The target was a bacterial intracellular proteinase inhibitor BsuPI domain-containing protein.

Target sequence: MVSSSSPYYANIENEYYYFSLTPLSANERHCGFRLILKNKTTQTLTLDWNKTYYIHNNERKGGFIFDGVDYEYRNDPKRPEKIKPWDIFIKTIWPTVLASGERNQWTQMPMESGRHGVEATILLDGKIFTEKLNVQMSILEK

Starting minibinder sequence: MSKKNLSKKERKLRELKKKAKKEYKALKKEIEEELKKVDPESSKKAKLFLDILDAVIKNLDPEEALEDIKALPPPYQDWVKKLRSR

Modelled complex:
């Protein structure tokens, strides 16, 4: 079984930031995303993980897990990411609901067919931005 | 598979990463020189995606970086392809 995304990745750019989401494949299936967020301003840009959701078929399906997060604490509040002026944040993230494991270890389960993405909360100089990025995931035989 | 075989594979992968980084640096220099020849607005967009590409290559293994390079906007992908095919 081989999965593919359409578009290959999703992005948005405005005067404050560039934000992209790229599905990542392992064993011919997509399990997570590469998140890239560039601060285009002279202020600190903040990504709030606690208000950033995995979207599956237009529904919020929990948050994200990543390296450094123990499986048993996968749903605990996470520190926001603070991105210095002009800096680029890059992180590999996985939907927490697709993580399977115990205690401090977990493995990724693949995304099913449908729409997959992120609804991110980005903070800048007291303002709140909500950005949605999605891709359509298709699964093919052989 | 023995530990010796895995160590050999890891060594070859490390050497491929070094080669890929060297080729990327040369490609970046070529893109930067071409950017001096274009209008300021096109140069600004190209600089943004060069910065992203640089961050990707700096932080990722060559195989992982290929996925992120494919995520570059189509105009940049065309530029990269043209420079590599010269």
């Amino acid at each position: 079984m081989v999965s593919s995304s359409s578009p290959y990745y999703a992005n948005i750019e405005n005067e404050y930031y560039y934000f992209s989401l790229t599905p990542l494949s392992a064993n011919e299936r997509h399990c997570g995303f590469r998140l890239i967020l560039k601060n285009k301003t002279t202020q600190t840009l903040t990504l709030d993980w606690n208000k950033t959701y995995y979207i599956h078929n237009n529904e919020r399906k929990g948050g994200f897990i990543f390296d450094g997060v123990d499986y048993e604490y996968r749903n605990d509040p996470k520190r926001p990411e603070k991105i210095k002026p002009w800096d680029i944040f890059i992180k590999t993230i996985w939907p927490t609901v697709l993580a399977s494991g115990e205690r401090n270890q977990w493995t990724q389960m693949p995304m099913e067919s449908g729409r997959h993405g992120v609804e991110a909360t980005i903070l800048l100089d007291g303002k709140i931005f909500t950005e949605k990025l999605n891709v359509q995931m298709s699964i093919l035989e052989k | 598979m023995s530990k010796k075989n895995l160590s050999k594979k890891e060594r070859k992968l490390r050497e491929l990463k070094k080669k890929a980084k060297k080729e990327y640096k040369a490609l970046k220099k070529e893109i930067e020189e071409e950017l001096k020849k274009v209008d300021p607005e096109s140069s600004k967009k190209a600089k943004l995606f060069l910065d992203i590409l640089d961050a990707v290559i700096k932080n990722l293994d060559p195989e992982e970086a290929l996925e992120d390079i494919k995520a570059l906007p189509p105009p940049y992908q065309d530029w990269v392809k043209k420079l590599r095919s010269r």

All structures and binding effects below were computed rather than measured.

## Design 1

Once D51R/A55R was introduced into the starting binder, the predicted interaction weakened. In helix 2, binder D51 had formed a salt bridge with target K38, and A55 had rested against target I88. The variant could not be placed reliably. Charge repulsion near the lysine and crowding near the isoleucine were both plausible causes.

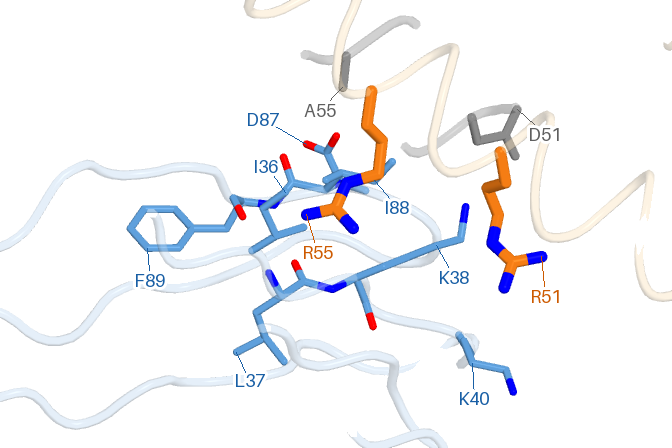
D51R/A55R overlaid on the earlier pose near target K38 and I88, with old side chains gray, new ones orange and target residues blue. Each close-up shows one of several predicted models, with close polar atoms joined by dashes; only those that persist from model to model count as bonds in the text.

## Design 2

With L60A/K70Y, the modelled interaction was undermined relative to the parent (the best design so far). Binder loop residue L60 had lain against target R34, whereas K70 in helix 3 had no consistent partner. Shortening the leucine may have removed useful packing, but no dependable binding geometry emerged.

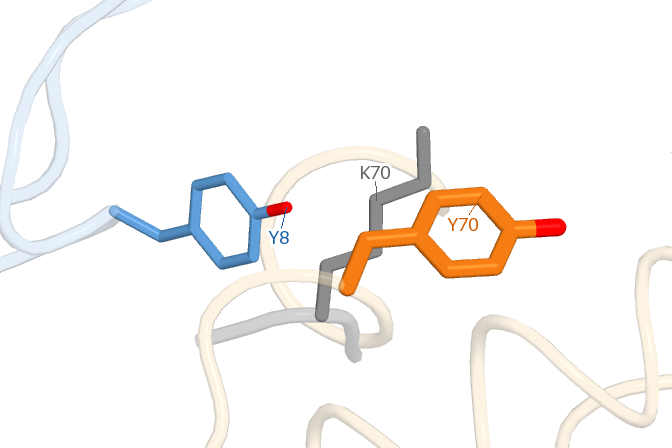
K70Y beside target Y8.

## Design 3

For the L48E/I52L/A55T variant, the interface was predicted to bind worse. In the parent's helix 2, L48 had contacted target Y18 and K38, I52 target Y18 and I36, and A55 target I88. The variant's placement was uncertain. Added charge and polarity may have suited this largely nonpolar patch poorly.

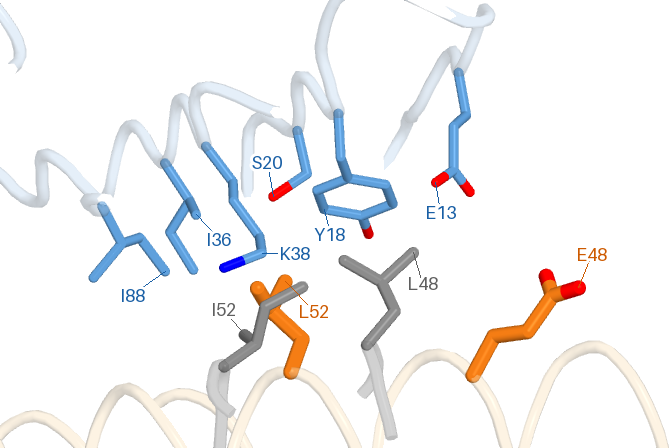
L48E and I52L near target Y18, I36 and K38.

## Design 4

The L48V/D68N variant was expected to bind more weakly than the parent. Valine shortened a side chain that had reached target Y18 and K38, while asparagine removed the charge behind helix 3's salt bridge to target R34. Either could have mattered, and no reliable complex was obtained.

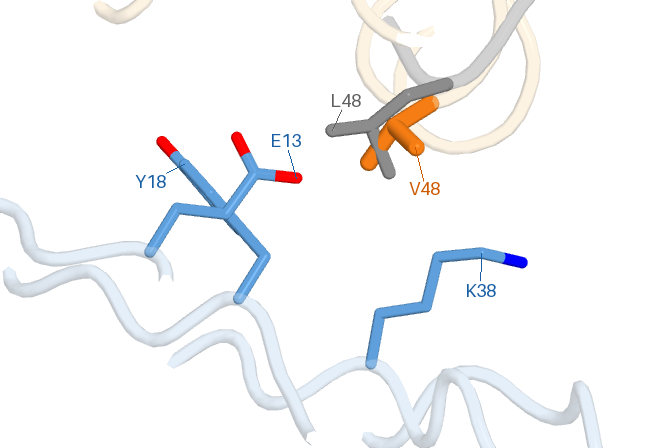
L48V near target E13, Y18 and K38.

## Design 5

Modelling indicated that I52Y/N59W/E64T weakened the interface. Binder I52 had nestled against target Y18 and I36, while loop residue N59 and helix 3 residue E64 had only grazed target I90 and R34, respectively. The larger aromatic groups may have fitted poorly, although the variant's orientation was unresolved. The starting binder remained the parent.

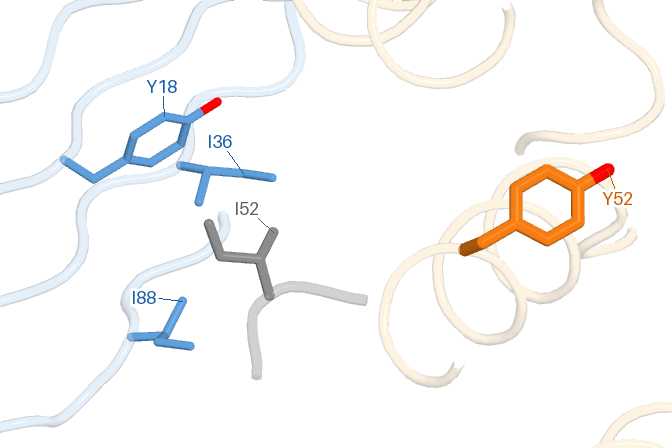
I52Y overlaid on the parent's pose near target Y18, I36 and I88.

## Design 6

Once E32K/E67Q was introduced, the predicted interaction strengthened, and this design became the parent. Binder E67 in helix 3 had lacked a stable contact. Q67 lay against target L24 and S25, hydrogen-bonded to the S25 backbone and made a backbone hydrogen bond with target Y8. An amide can donate hydrogen bonds where a carboxylate cannot, which may explain the gain. Position 32 in helix 1 stayed off the interface, though its effect was not tested separately.

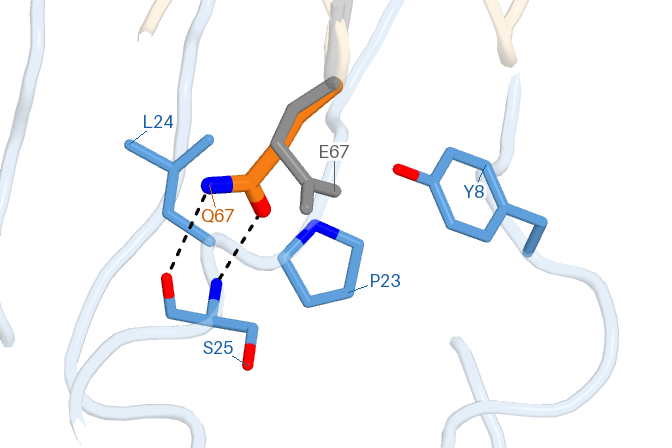
E67Q with target Y8, L24 and S25.

## Design 7

After Q67R/A71R was made, the computed interaction was undermined. These helix 3 mutations replaced the glutamine that bonded to target S25 and an alanine that had met target Y9 through packing and a backbone hydrogen bond. Long, charged side chains may have been hard to accommodate there, but no trustworthy pose was available to show it.

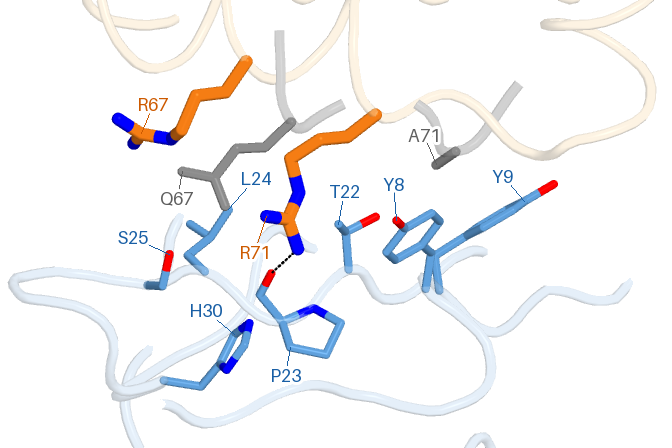
Q67R/A71R near target Y8, Y9, L24 and S25.

## Design 8

For the I31M/K70R/P73R variant, the interface was predicted to bind better, and all three mutations were kept. Position 31 in helix 1 made no lasting contact, while in helix 3, position 70 lost its packing with target Y8 and position 73 its faint contact with target Y9.

Elsewhere, binder K45 and E64 gained salt bridges to target E13 and R34, respectively, and L60 met target I90. Packing was lost between binder F49 and target Y18, and between Q67 and target L24 and S25. The mutated residues' own contacts did not explain the gain, which may have reflected a shift in seating.

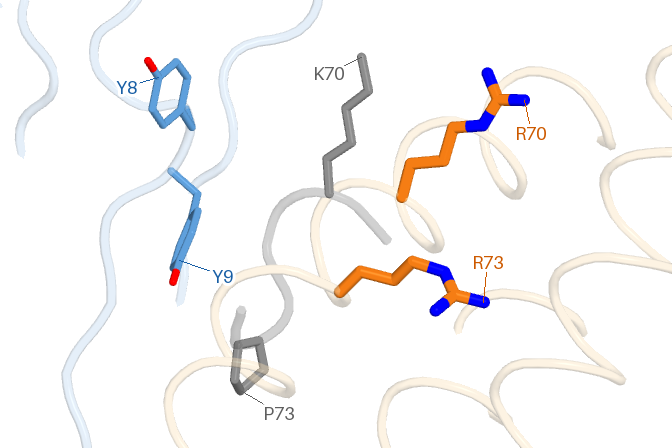
K70R and P73R near target Y8 and Y9.

## Design 9

Compared with the parent, Q67D/D68S was expected to bind more weakly. Binder position 68 traded packing and a salt bridge with target R34 for a hydrogen bond, while position 67 remained marginal. Binder E64 exchanged its own R34 salt bridge for a backbone hydrogen bond and sat near the like-charged D67. Binder L60 also left R34, although I52 gained packing with target I36. Poorer charge pairing was a likely cause.

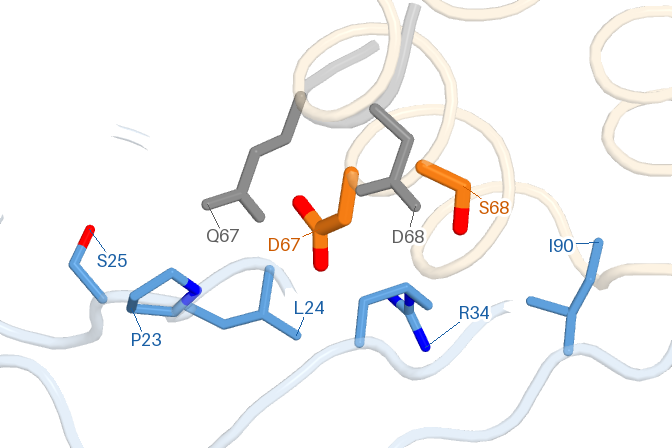
Q67D/D68S near target L24, S25 and R34.

## Design 10

According to the model, K19Q/P74L strengthened the interface, and both mutations were carried forward. Binder P74 in helix 3 had no persistent contact, whereas L74 reached target Y8 and Y9. Nonpolar packing against these rings probably helped, since position 19 in helix 1 engaged the target neither before nor after.

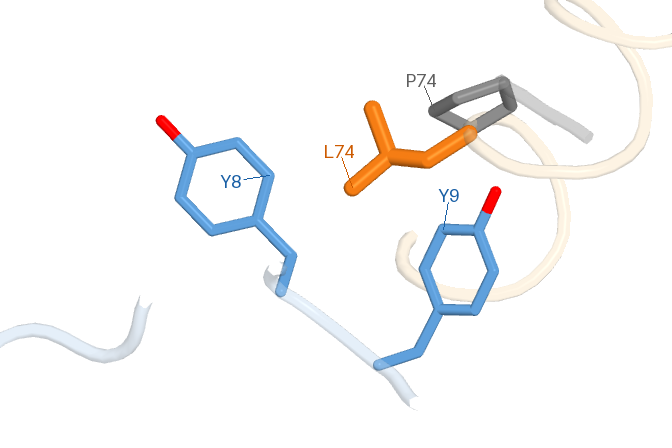
P74L beside target Y8 and Y9.

## Design 11

Once S43A/P75E was introduced, the modelled interaction strengthened, giving a new parent. In helix 3, E75 retained proline's packing with target Y9 and added packing and hydrogen bonds with target N11 and Y18, whose amide and hydroxyl groups are suitable donors for a carboxylate. Position 43 in helix 2 stayed out of contact.

Binder I52 also gained packing with target I36, and E64 and Q67 hydrogen-bonded to target T92 and the S25 backbone, respectively, while L60 left target R34 and I90. The new polar contacts plausibly drove the gain.

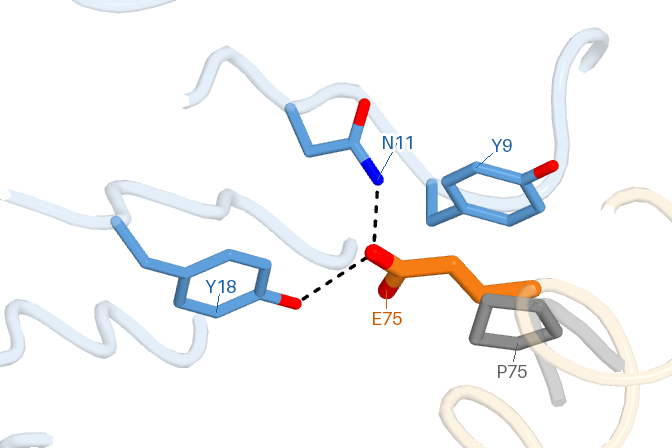
P75E with target Y9, N11 and Y18.

## Design 12

With L48Q/I52M/D78T, the predicted interaction was severely undermined. Binder L48 and I52 had together covered target E13, Y18, I36 and K38, and D78 in helix 3 had hydrogen-bonded to target Y9. The variant had no well-defined placement. Disrupted helix 2 packing would be consistent with the earlier designs mutated there, but no single mutation could be blamed.

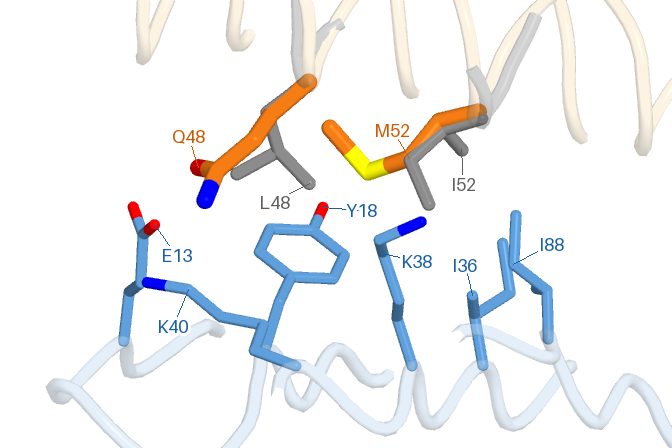
L48Q and I52M overlaid on the parent's pose near target E13, Y18, I36 and K38.

## Design 13

For the K9A/F49L/R86Q variant, the interface was computed to bind better, and it became the parent. These binder positions, in helix 1, helix 2 and the terminal loop, had no stable target contacts before or after. Binder E64 and Q67 gained packing with target L24, and R70 with target Y8, while A71 lost packing with target T22 and D78 its hydrogen bond to target Y9. These mixed, indirect changes offered no clear explanation.

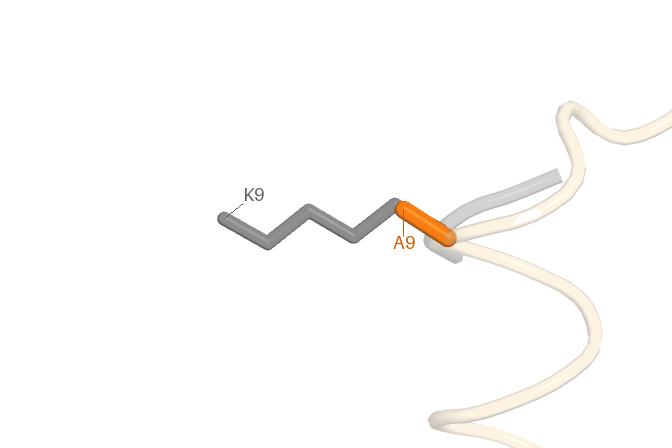
K9A, with the old binder overlaid on the new pose and no target residue near enough to draw.

## Design 14

The L74F/E75D variant was expected to bind less tightly than the parent. Binder F74 contacted target Y8 as leucine had. D75 hydrogen-bonded to target Y9, N11 and Y18 and still lay against Y9, but lacked glutamate's Y18 packing and backbone hydrogen bond with Y9. The shorter acid may have fitted less well, although phenylalanine could also have contributed.

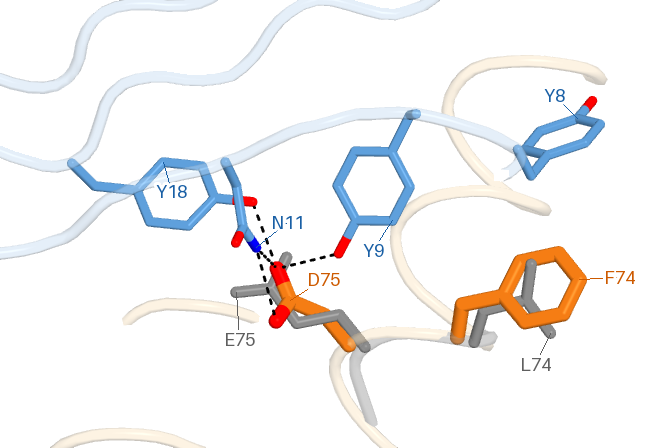
L74F/E75D with target Y8, Y9, N11 and Y18.

## Design 15

Modelling indicated that E63K/L74T/E75R greatly weakened the interface. Binder R75 kept packing with target Y9 and a hydrogen bond to target Y18, but lost the Y9 and N11 bonds and the Y18 packing. T74 still met target Y8, while position 63, also in helix 3, lost its slight contact with target S25 and A26. Binder I52 left target I36, and E64 left target L24 and T92. Replacing a hydrogen-bond acceptor with a bulky donor at position 75 probably contributed.

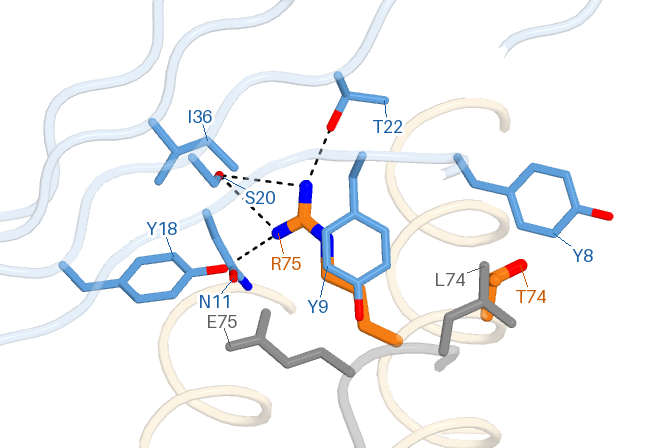
L74T and E75R near target Y8, Y9, N11 and Y18.

## Design 16

Once L74I/E75L was introduced, the predicted interaction weakened sharply. Binder I74 lay against target Y8 and Y9, and D78 regained its hydrogen bond to Y9. L75, however, retained only Y9 packing and made none of glutamate's hydrogen bonds. Nonpolar contact apparently could not replace polar pairing with target N11 and Y18.

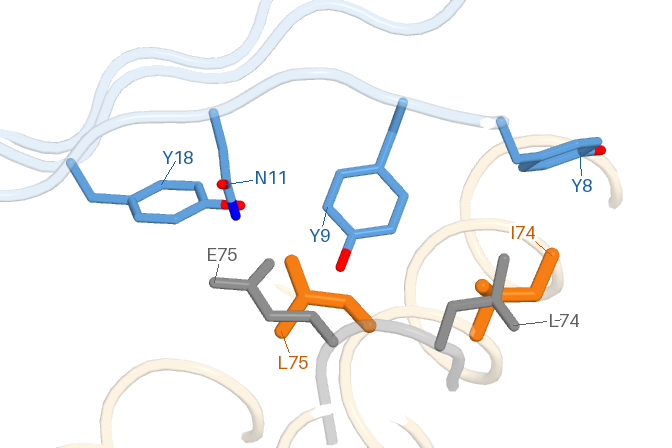
L74I/E75L with target Y8, Y9, N11 and Y18.

## Design 17

After L48V/Q67K was made, the modelled interaction was undermined. Binder V48 still met target Y18 and K38 but no longer reached E13. K67 only brushed target Y8, L24 and S25, without glutamine's packing or its bond to the S25 backbone. Either loss could have accounted for the result.

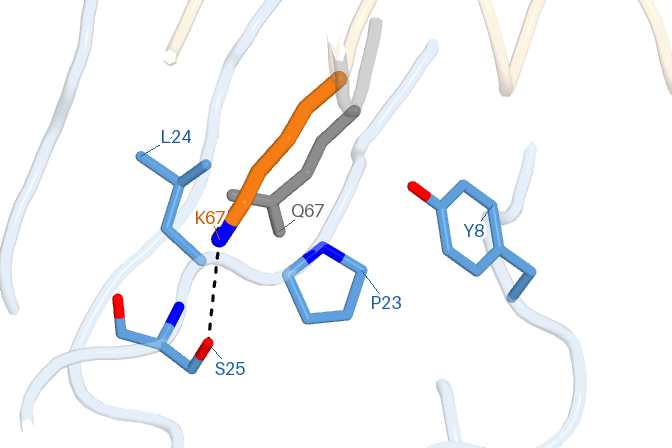
Q67K near target Y8, L24 and S25.

## Design 18

Relative to the parent, D68T/W79F was expected to bind more weakly. Binder D68 had packed and formed a salt bridge with target R34, whereas T68 merely skimmed target L24, R34 and I36. Position 79 in helix 3 remained out of contact.

Binder Q67 exchanged packing for a hydrogen bond with target S25, A71 and D78 regained contacts with target T22 and Y9, respectively, and R70 left target Y8. The lost salt bridge was the likeliest cause, though an effect of W79F on the fold was not excluded.

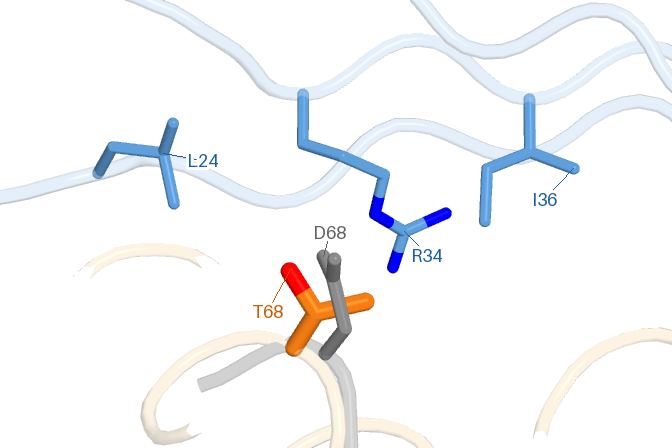
D68T near target L24, R34 and I36.

## What the predictions favored

Design 13 was the best overall, with a confidently modelled interface and far better predicted binding than the starting binder. It carried K9A/K19Q/I31M/E32K/S43A/F49L/E67Q/K70R/P73R/P74L/P75E/R86Q.

Final sequence: MSKKNLSKAERKLRELKKQAKKEYKALKKEMKEELKKVDPESAKKAKLLLDILDAVIKNLDPEEALQDIRALRLEYQDWVKKLRSQ

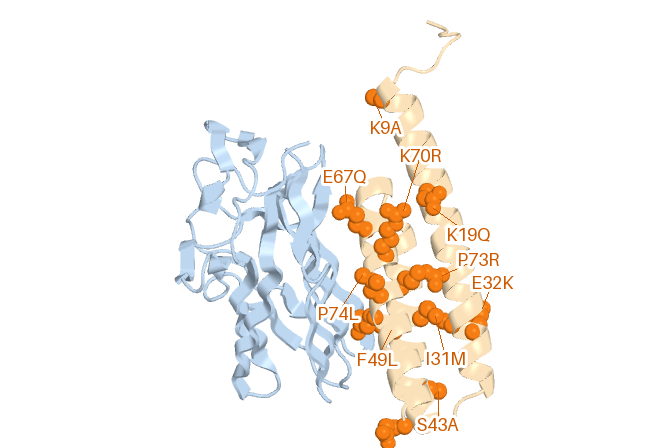
The final complex, with the target pale blue, the binder pale orange and side chains that differ from the start as orange spheres.

Because every design combined mutations, preferences at single positions remained inferences. On binder helix 2, the predictions favored nonpolar L48 and I52 and a small A55 against the target strand surface around Y18, I36, K38 and I88. Complementary charges bordered this patch, with binder K45 pairing with target E13 and D51 with target K38.

On helix 3, they favored acids at positions 64 and 68 facing target R34, and a neutral glutamine at 67 beside target L24 and the S25 backbone. Binder R70, a small A71 and a nonpolar L74 covered the target loop containing Y8 and Y9. At position 75, glutamate appeared to offer both the reach and the hydrogen-bond acceptors suited to target N11 and Y18.

The predictions argued against reshaping the helix 2 patch or making it more polar, removing the acids at binder positions 51 and 68, placing a charge at 67, or putting arginine in place of the interface alanines. The largest predicted losses came in designs that replaced E75 with a basic or nonpolar residue, or that combined L48Q and I52M with D78T.